Designing a minibinder against Jeotgalibaca acylphosphatase

This site on the acylphosphatase from Jeotgalibaca asks a binder to handle several kinds of chemistry at once. A glycine-rich loop exposes backbone atoms, the adjoining helix mixes basic side chains with a tyrosine, and a neighbouring loop offers proline and phenylalanine. An 86-residue minibinder has to cover the nonpolar parts without stranding the polar ones. All structures and binding effects here are model predictions, not experimental findings.

Target sequence: MKKKMIVVKGRVQGVGFRYVTKQLADELEIKGTVANQDDGSVYIEAQGSDEQMERFITKLKNNPTPFSKVETIDITDSEKLDNFISFKITN

Starting binder: DDEDDDDEFSEAEFIRALGKLAKYNKEKMEEIIKAASKLSRSNRRLAMEFIIFILYIIDANDDVDEDDVEAILDDLLQFIEFLRKQ

This is the structural model for those sequences.
Amino acid sequence: MKKKMIVVKGRVQGVGFRYVTKQLADELEIKGTVANQDDGSVYIEAQGSDEQMERFITKLKNNPTPFSKVETIDITDSEKLDNFISFKITN
Amino acid sequence: DDEDDDDEFSEAEFIRALGKLAKYNKEKMEEIIKAASKLSRSNRRLAMEFIIFILYIIDANDDVDEDDVEAILDDLLQFIEFLRKQ
């Protein structure tokens, strides 16, 4: 189980993306955080099983709100595990 | 004449939907209502769709915390301002 650092770019702020990301994460038992960034992207830290993580990322790519348009997703693996106990919106 | 829109969109339904959000943050909702009042009729329809989406998600979740509500309402305001500029 690894932490992934995910940067989502596109029309992803102001469209309900953070809350739907939290809903998907809770549904898939993904722990971590989601936050808007000043550059217009959305930053996610996520921990979960490899299988649930793949489903999570796939759902994010497929425009999870009617108003979002995901253009890129950049994913980096982390060597460190955090002790996330839930998935939270932090900004 | 505007009451016979193709999709039966009405100002009363729009105002009712906005009112359902007011219980979550009254001050933020006043700001949202002011911004929404400046939208064209077609853009109010789009805002209504987003509001219905938000209400469905919030009502389906008993455990929405204050940070979640603030993020959702900020997204709604930002969406309305985006529509107003179109």
């Amino acid at each position: 189980m690894k932490k992934k650092m995910i940067v989502v770019k596109g029309r992803v702020q102001g469209v309900g993306f953070r809350y739907v990301t939290k809903q998907l994460a809770d549904e898939l038992e993904i722990k971590g955080t989601v936050a808007n960034q000043d550059d217009g992207s959305v930053y996610i830290e996520a921990q979960g099983s490899d299988e649930q993580m793949e489903r999570f990322i796939t759902k994010l790519k497929n425009n999870p709100t009617p108003f979002s348009k995901v253009e890129t997703i950049d994913i980096t693996d982390s060597e460190k595990l955090d002790n996330f106990i839930s998935f939270k919106i932090t900004n | 004449d505007d009451e016979d829109d193709d999709d039966e969109f009405s100002e009363a339904e729009f105002i009712r939907a906005l009112g359902k959000l007011a219980k979550y943050n009254k001050e933020k909702m006043e700001e949202i209502i002011k911004a929404a009042s400046k939208l064209s009729r077609s853009n109010r329809r789009l805002a209504m769709e987003f509001i219905i989406f938000i209400l469905y998600i919030i009502d389906a979740n008993d455990d929405v915390d204050e940070d979640d509500v603030e993020a959702i309402l900020d997204d709604l305001l930002q969406f309305i301002e985006f529509l107003r500029k179109q």

The binder initially docks through its third and fourth helices. From helix 3, F50 lies against target V15, G16 and F67, F53 against V20, T65 and P66, and I57 against Y19. From helix 4, D68 pairs with target K22, I72 meets Y19, and F79 meets F67. Binder D75 forms a salt bridge with target R18 and hydrogen-bonds to the backbone of G14 and G16. Each candidate is compared with the parent, the best design up to that point, and every edit is in the binder.

The first candidate, D68->I, has weaker predicted binding than the parent. On helix 4, isoleucine still rests against target Y19 and K22, but it cannot form the aspartate's salt bridge to the lysine. Nonpolar contact apparently does not repay the lost charge pair, and D68 stays.

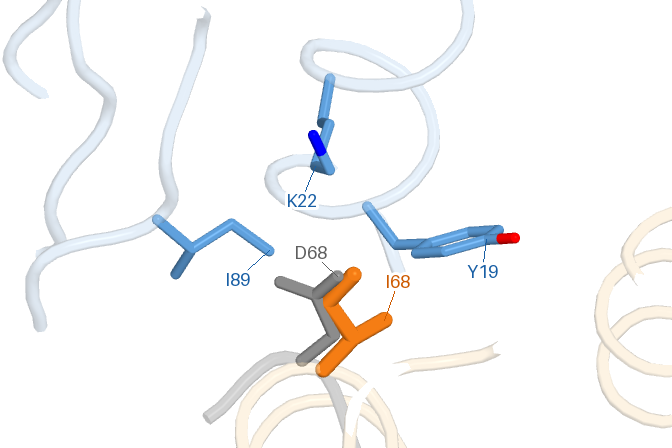
D68->I beside target Y19, K22 and I89, with the old side chain in gray, the new one in orange and target residues in blue. In every panel, a dashed line is a polar contact in that particular model; the text goes by what most predictions agree on, which may be fewer bonds.

L46->E/I57->G/F82->V underperforms in silico. Glycine at 57 gives up side-chain packing against target Y19, although its backbone now hydrogen-bonds to Y19 and Q23. Binder I58 also gains a backbone bond to Y19, while D68 slips off that ring. E46 loses the leucine's light contact with target F67, and V82 only grazes R11. Poorer coverage of the tyrosine is a plausible cost, though the edits cannot be separated.

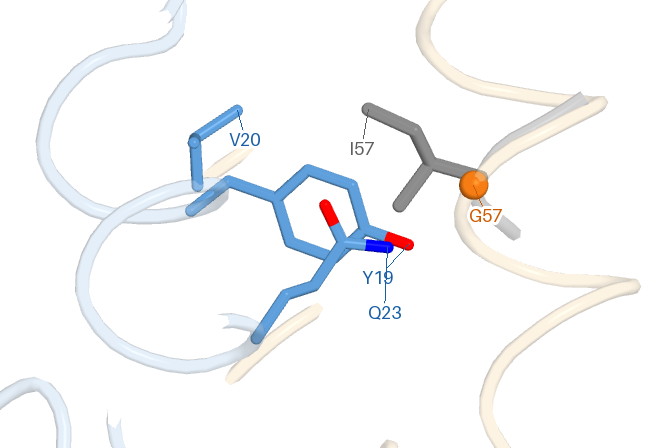
I57->G with target Y19, V20 and Q23.

With E49->D, predicted binding is essentially unchanged. The shorter acid on helix 3 settles against target F67, which the glutamate only brushed. Either way a carboxylate sits beside a nonpolar ring, which may be why the closer contact earns nothing. The parent stands.

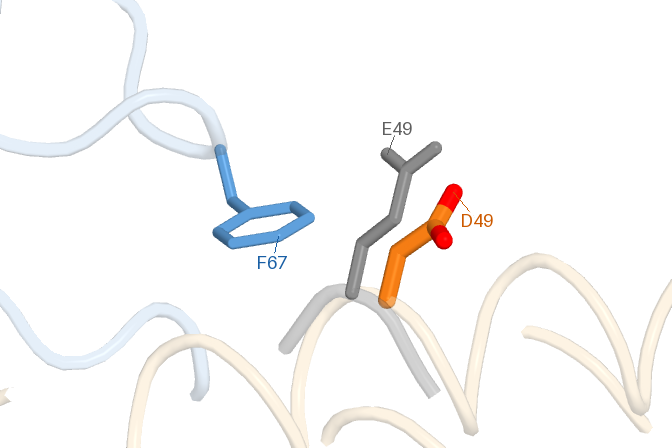
E49->D next to target F67.

F82->R outperforms the parent in silico. The phenylalanine, near the end of helix 4, had no lasting contact with the target, whereas arginine hydrogen-bonds to the backbone of target Q13. Binder E49 also moves against F67. A long hydrogen-bond donor seems well suited to reaching the exposed loop backbone, and this candidate becomes the parent.

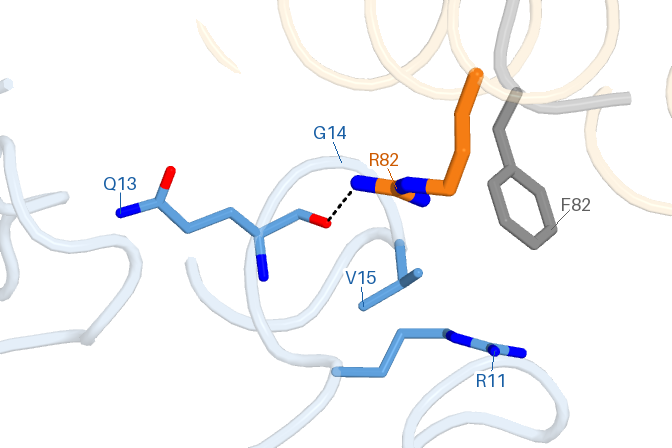
F82->R near target R11, Q13, G14 and V15.

For D68->V, predicted binding is weaker. Valine behaves as isoleucine did, keeping contact with target Y19 and K22 while forfeiting the salt bridge. The same result from hydrophobic residues of different size suggests that the negative charge is what matters here.

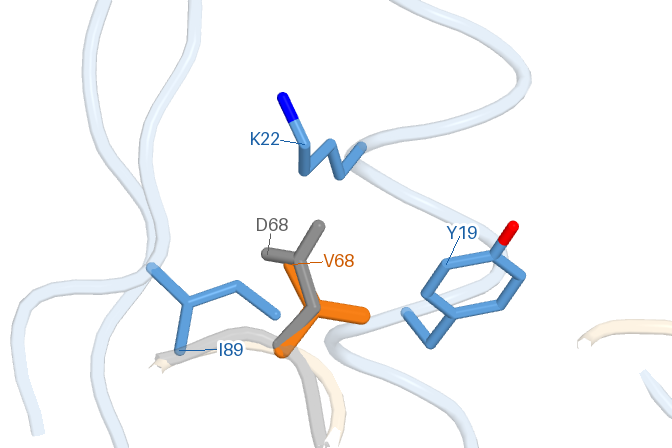
D68->V with target Y19, K22 and I89.

V64->S/A71->D/I72->F underperforms by a wide margin in silico. S64, in the loop before helix 4, gains a hydrogen bond to target Y19. D71 retains the alanine's backbone bond to target R18 and its contact with I89, and F72 touches G16 as well as Y19. These contacts do not explain the drop. A charge beside I89 or a bulky ring near the glycine loop could be responsible.

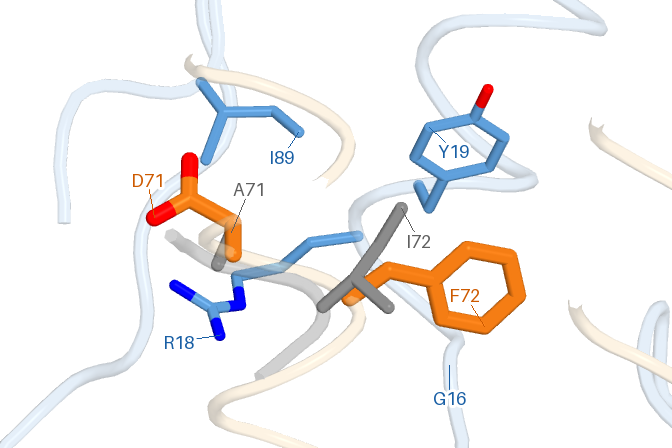
A71->D/I72->F among target G16, R18, Y19 and I89.

Predicted binding is much weaker for A71->Y/D75->E/R82->L. The complex cannot be placed reliably, so there are no new contacts to read. All three helix 4 positions had polar interactions with the target: A71 through its backbone with R18, D75 with R18 and the glycine loop, and R82 with Q13. Added bulk, a longer acid and a missing donor could each disturb that arrangement.

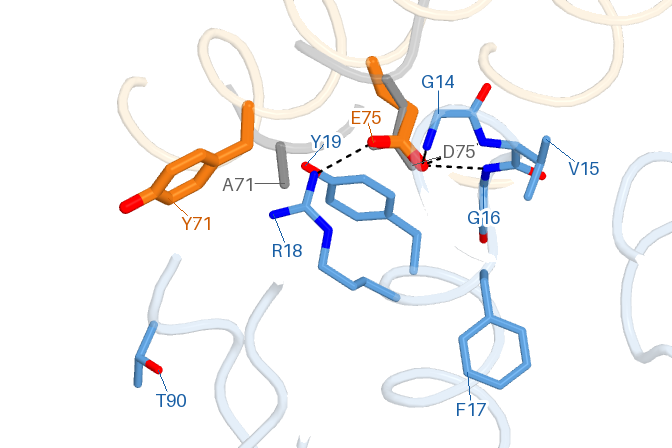
D75->E/A71->Y beside target residues G14 through Y19.

D68->I/A71->V/R82->I also gives much weaker predicted binding. The salt bridge to target K22 disappears, V71 leans on R18 and I89 without the backbone hydrogen bond, and I82 merely skims Q13. Binder E49 leaves target F67, and F50 leaves G16. D68->I was already costly alone, and shedding further polar interactions may compound the damage.

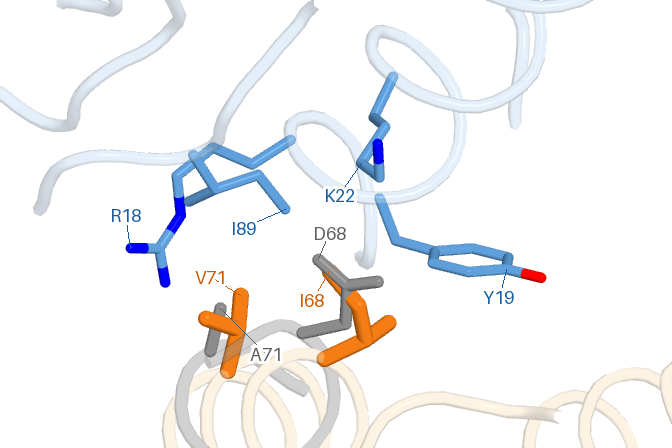
D68->I/A71->V with target R18, Y19, K22 and I89.

The candidate F50->L/V64->I/D74->E falls far below the parent in silico. No dependable docking emerges. In the parent, V64 and D74 only brush target Y19 and R18 respectively, whereas F50 spans V15, G16 and F67. Losing that broad aromatic face is the likeliest cause, but it is not tested alone.

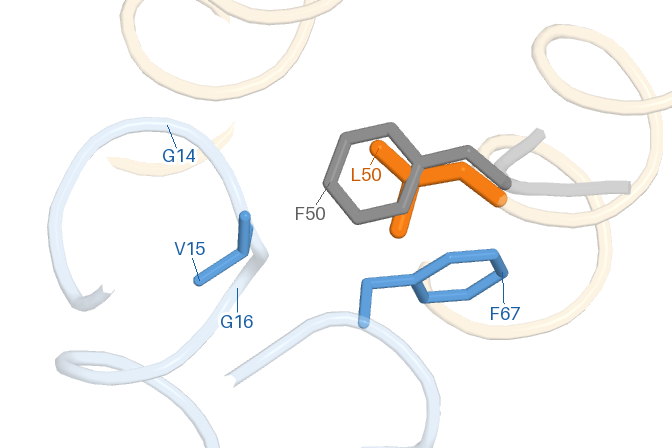
F50->L near target G14, V15, G16 and F67.

F53->A/I58->M/Q78->L weakens predicted binding. The phenylalanine on helix 3 covered target V20, T65, P66 and F67, and alanine reaches only P66. M58 makes fuller contact with target Y19, and L78 stays against G14. Binder N61 gains a hydrogen bond to target Q23, and D75 moves against G16. These gains seem insufficient to offset the uncovered patch.

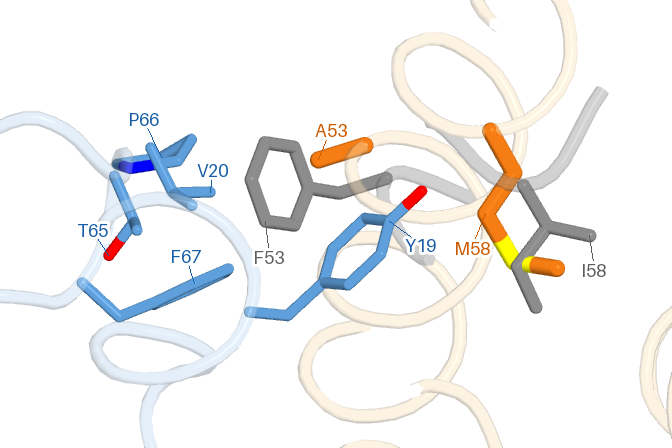
F53->A/I58->M with target Y19, V20, T65, P66 and F67.

I33->E performs about as well as the parent in silico. Position 33 is on helix 2, and neither side chain engages the target, which fits the neutral result. The edit is not carried forward.

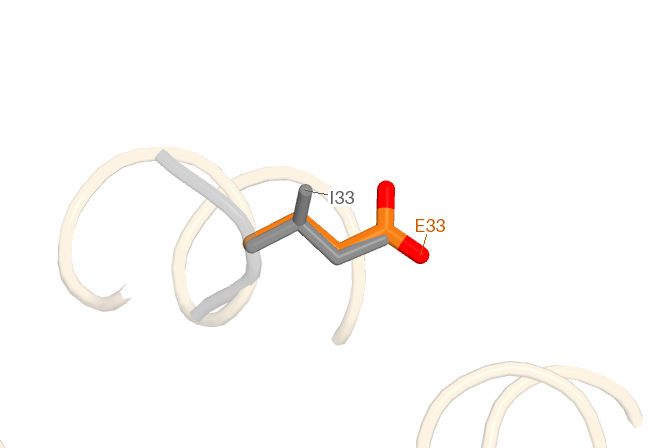
I33->E, with no target residue close enough to be drawn.

Predicted binding is stronger with M29->R/E49->I/D65->T. Of the edited positions only 49 meets the target, and isoleucine gives F67 a nonpolar neighbour in place of an acid. Nearby, binder L46 closes onto F67 as F53 withdraws from it, I58 settles against target Y19, and N61 hydrogen-bonds to Q23. A better match to F67 is an attractive explanation, but the edits in helix 2 and the loop could act indirectly. All three pass into the new parent.

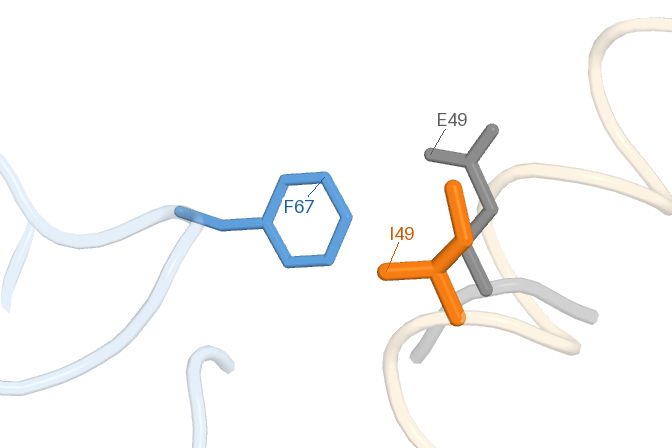
E49->I beside target F67.

I58->H/D74->W/Q78->E underperforms badly in silico. Histidine loses most of the isoleucine's contact with target Y19, although binder V64 moves in. W74 finds no stable partner, and E78 keeps target G14 but leaves Q13. Binder D75 also loses its hydrogen bond to the G14 backbone. A second carboxylate one turn from D75 may unsettle its hold on the loop, though that edit is not isolated.

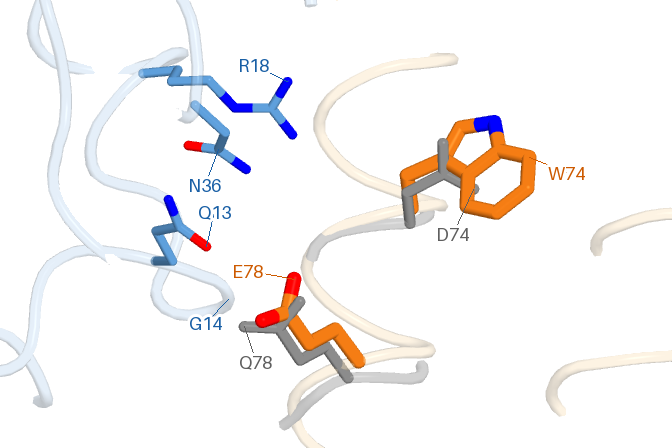
Q78->E/D74->W near target Q13, G14, R18 and N36.

On its own, I72->F makes predicted binding much weaker. The ring still touches target Y19, but the surrounding interface shifts. Binder L46 loses target F67, I58 loses Y19, and F53 trades V20 for F67, while binder D63 comes close to the like-charged target D26. Phenylalanine seems too bulky to let the helices sit as before, and it may also account for the drop with V64->S/A71->D/I72->F.

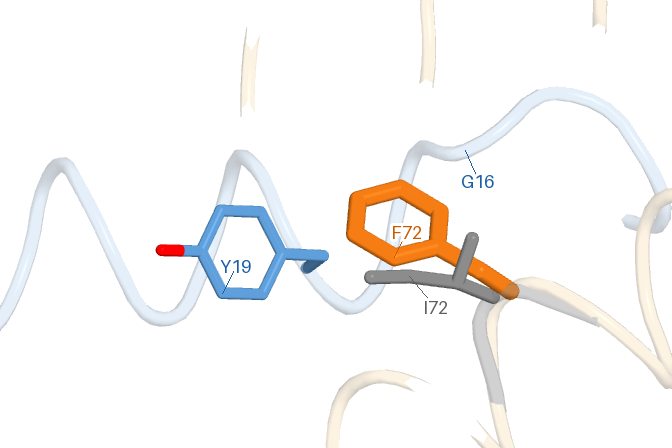
I72->F with target G16 and Y19.

The candidate I57->R/N61->D/D63->G has stronger predicted binding. I57 lay against target Y19 and Q23, whereas R57 concentrates on Q23, lying along it and hydrogen-bonding through both side chain and backbone. In the following loop, position 61 switches its hydrogen bond from target Q23 to Y19. G63 still just grazes target K22 but removes an acid from the vicinity of D26. The polar groups appear better matched, and the edits enter the parent together without individual credit.

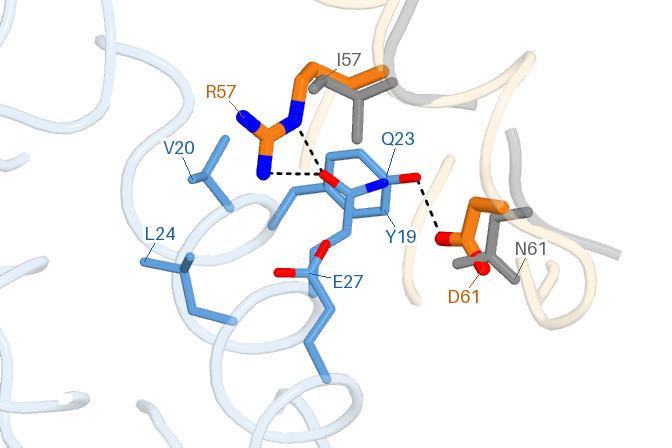
I57->R/N61->D beside target Y19, V20, Q23, L24 and E27.

With F50->Y/D75->L/F79->M, predicted binding is far weaker. There is no trustworthy model of the complex. Leucine cannot reproduce the bonds from D75 to target R18 and the glycine backbone, tyrosine adds a hydroxyl where F50 met V15, G16 and F67, and methionine removes another ring beside F67. Losing the aspartate looks the most serious chemically, but any of them could contribute.

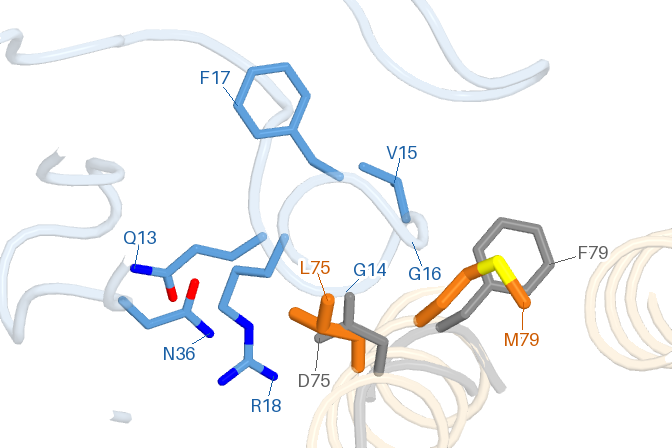
D75->L/F79->M laid onto the parent's pose, with target Q13 through R18 and N36.

L46->F/A71->V/R82->I roughly matches the parent in silico and is not adopted. F46 keeps the contact with target F67, while binder F50 loses it and R57 gains V20. As before, V71 and I82 give up the hydrogen bonds to target R18 and Q13. Those bonds are thus dispensable in this setting, perhaps because other packing compensates. The earlier candidate with both edits also lacked D68, though it had a different parent.

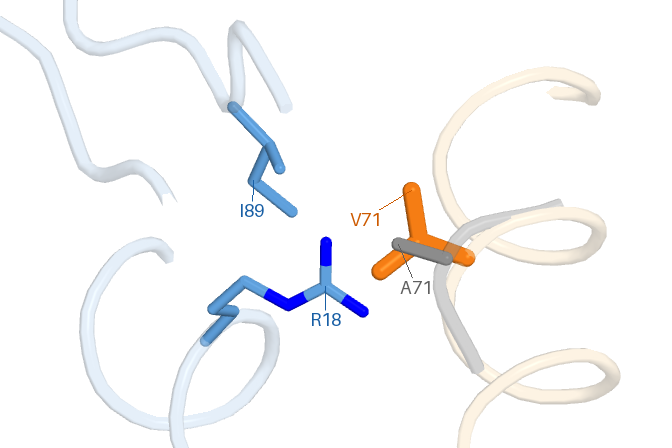
A71->V with target R18 and I89.

F53->P underperforms the parent in silico. Proline makes only glancing contact with target P66 and abandons V20 and T65. Binder I54 and R57 pick up target Y19 and V20 respectively, and Q78 leaves Q13. Proline may strain helix 3, but the candidate with alanine here also fell, so loss of the large side chain is the simpler inference.

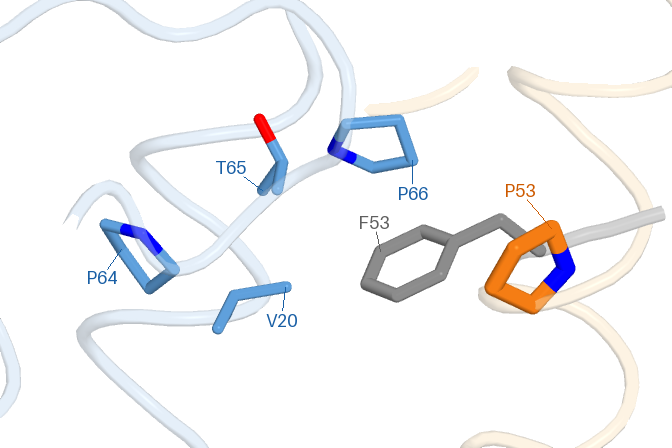
F53->P near target V20, P64, T65 and P66.

Predicted binding becomes much weaker with I49->L/A71->P/F79->A. Target F67 loses most of its cover: L49 scarcely reaches it, A79 only brushes G14 instead, and binder L46 drifts away. P71 preserves the alanine's contacts with target R18 and I89, but D75 no longer lies against G16. The dismantled cluster around F67 is a reasonable explanation, with proline in helix 4 a possible added cost.

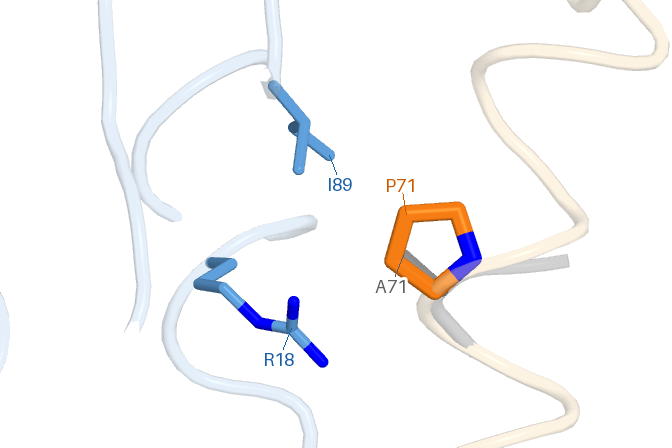
A71->P beside target R18 and I89.

The best design overall is the parent established by I57->R/N61->D/D63->G, which also carries F82->R and M29->R/E49->I/D65->T. Its predicted binding is much stronger than that of the starting binder, and its interface is modelled with confidence.

Final binder: DDEDDDDEFSEAEFIRALGKLAKYNKEKREEIIKAASKLSRSNRRLAMIFIIFILYRIDADDGVTEDDVEAILDDLLQFIERLRKQ

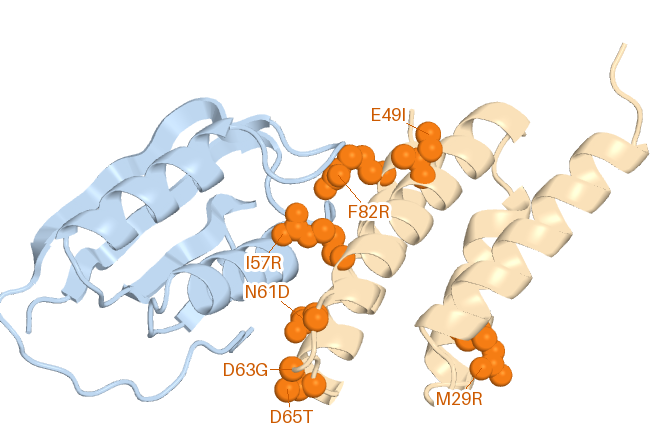
The final complex, with the target in pale blue, the binder in pale orange and side chains that differ from the start as orange spheres.

The predictions favor nonpolar cover for the target's hydrophobic patch. Binder L46, I49, F50 and F79 surround target F67, and a large ring at binder 53 spans target V20, T65 and P66. Shrinking 53 is unfavorable, and candidates that replace F50 or F79 fare poorly, although always alongside other edits. Target Y19 is well served by compact aliphatic side chains at binder 58 and 72, with phenylalanine at 72 a clear thing to avoid.

Around that patch, the predictions favor specific polar partners. Binder 68 should keep an acid for target K22 in preference to a hydrophobic residue. Aspartate at binder 75 ties target R18 to the G14 and G16 backbone, and neither candidate that replaces it docks convincingly. Binder R57 and D61, supported as part of a set, supply hydrogen bonds to target Q23 and Y19. Q78 and R82 engage the target's Q13 and G14 loop, with the arginine helpful but replaceable in one combination. Alanine at binder 71 is the safest choice beside target R18 and I89, though valine can be tolerated. Across the site, the models discourage trading a well-placed charge for extra hydrophobic contact, or adding bulk that displaces neighbouring side chains.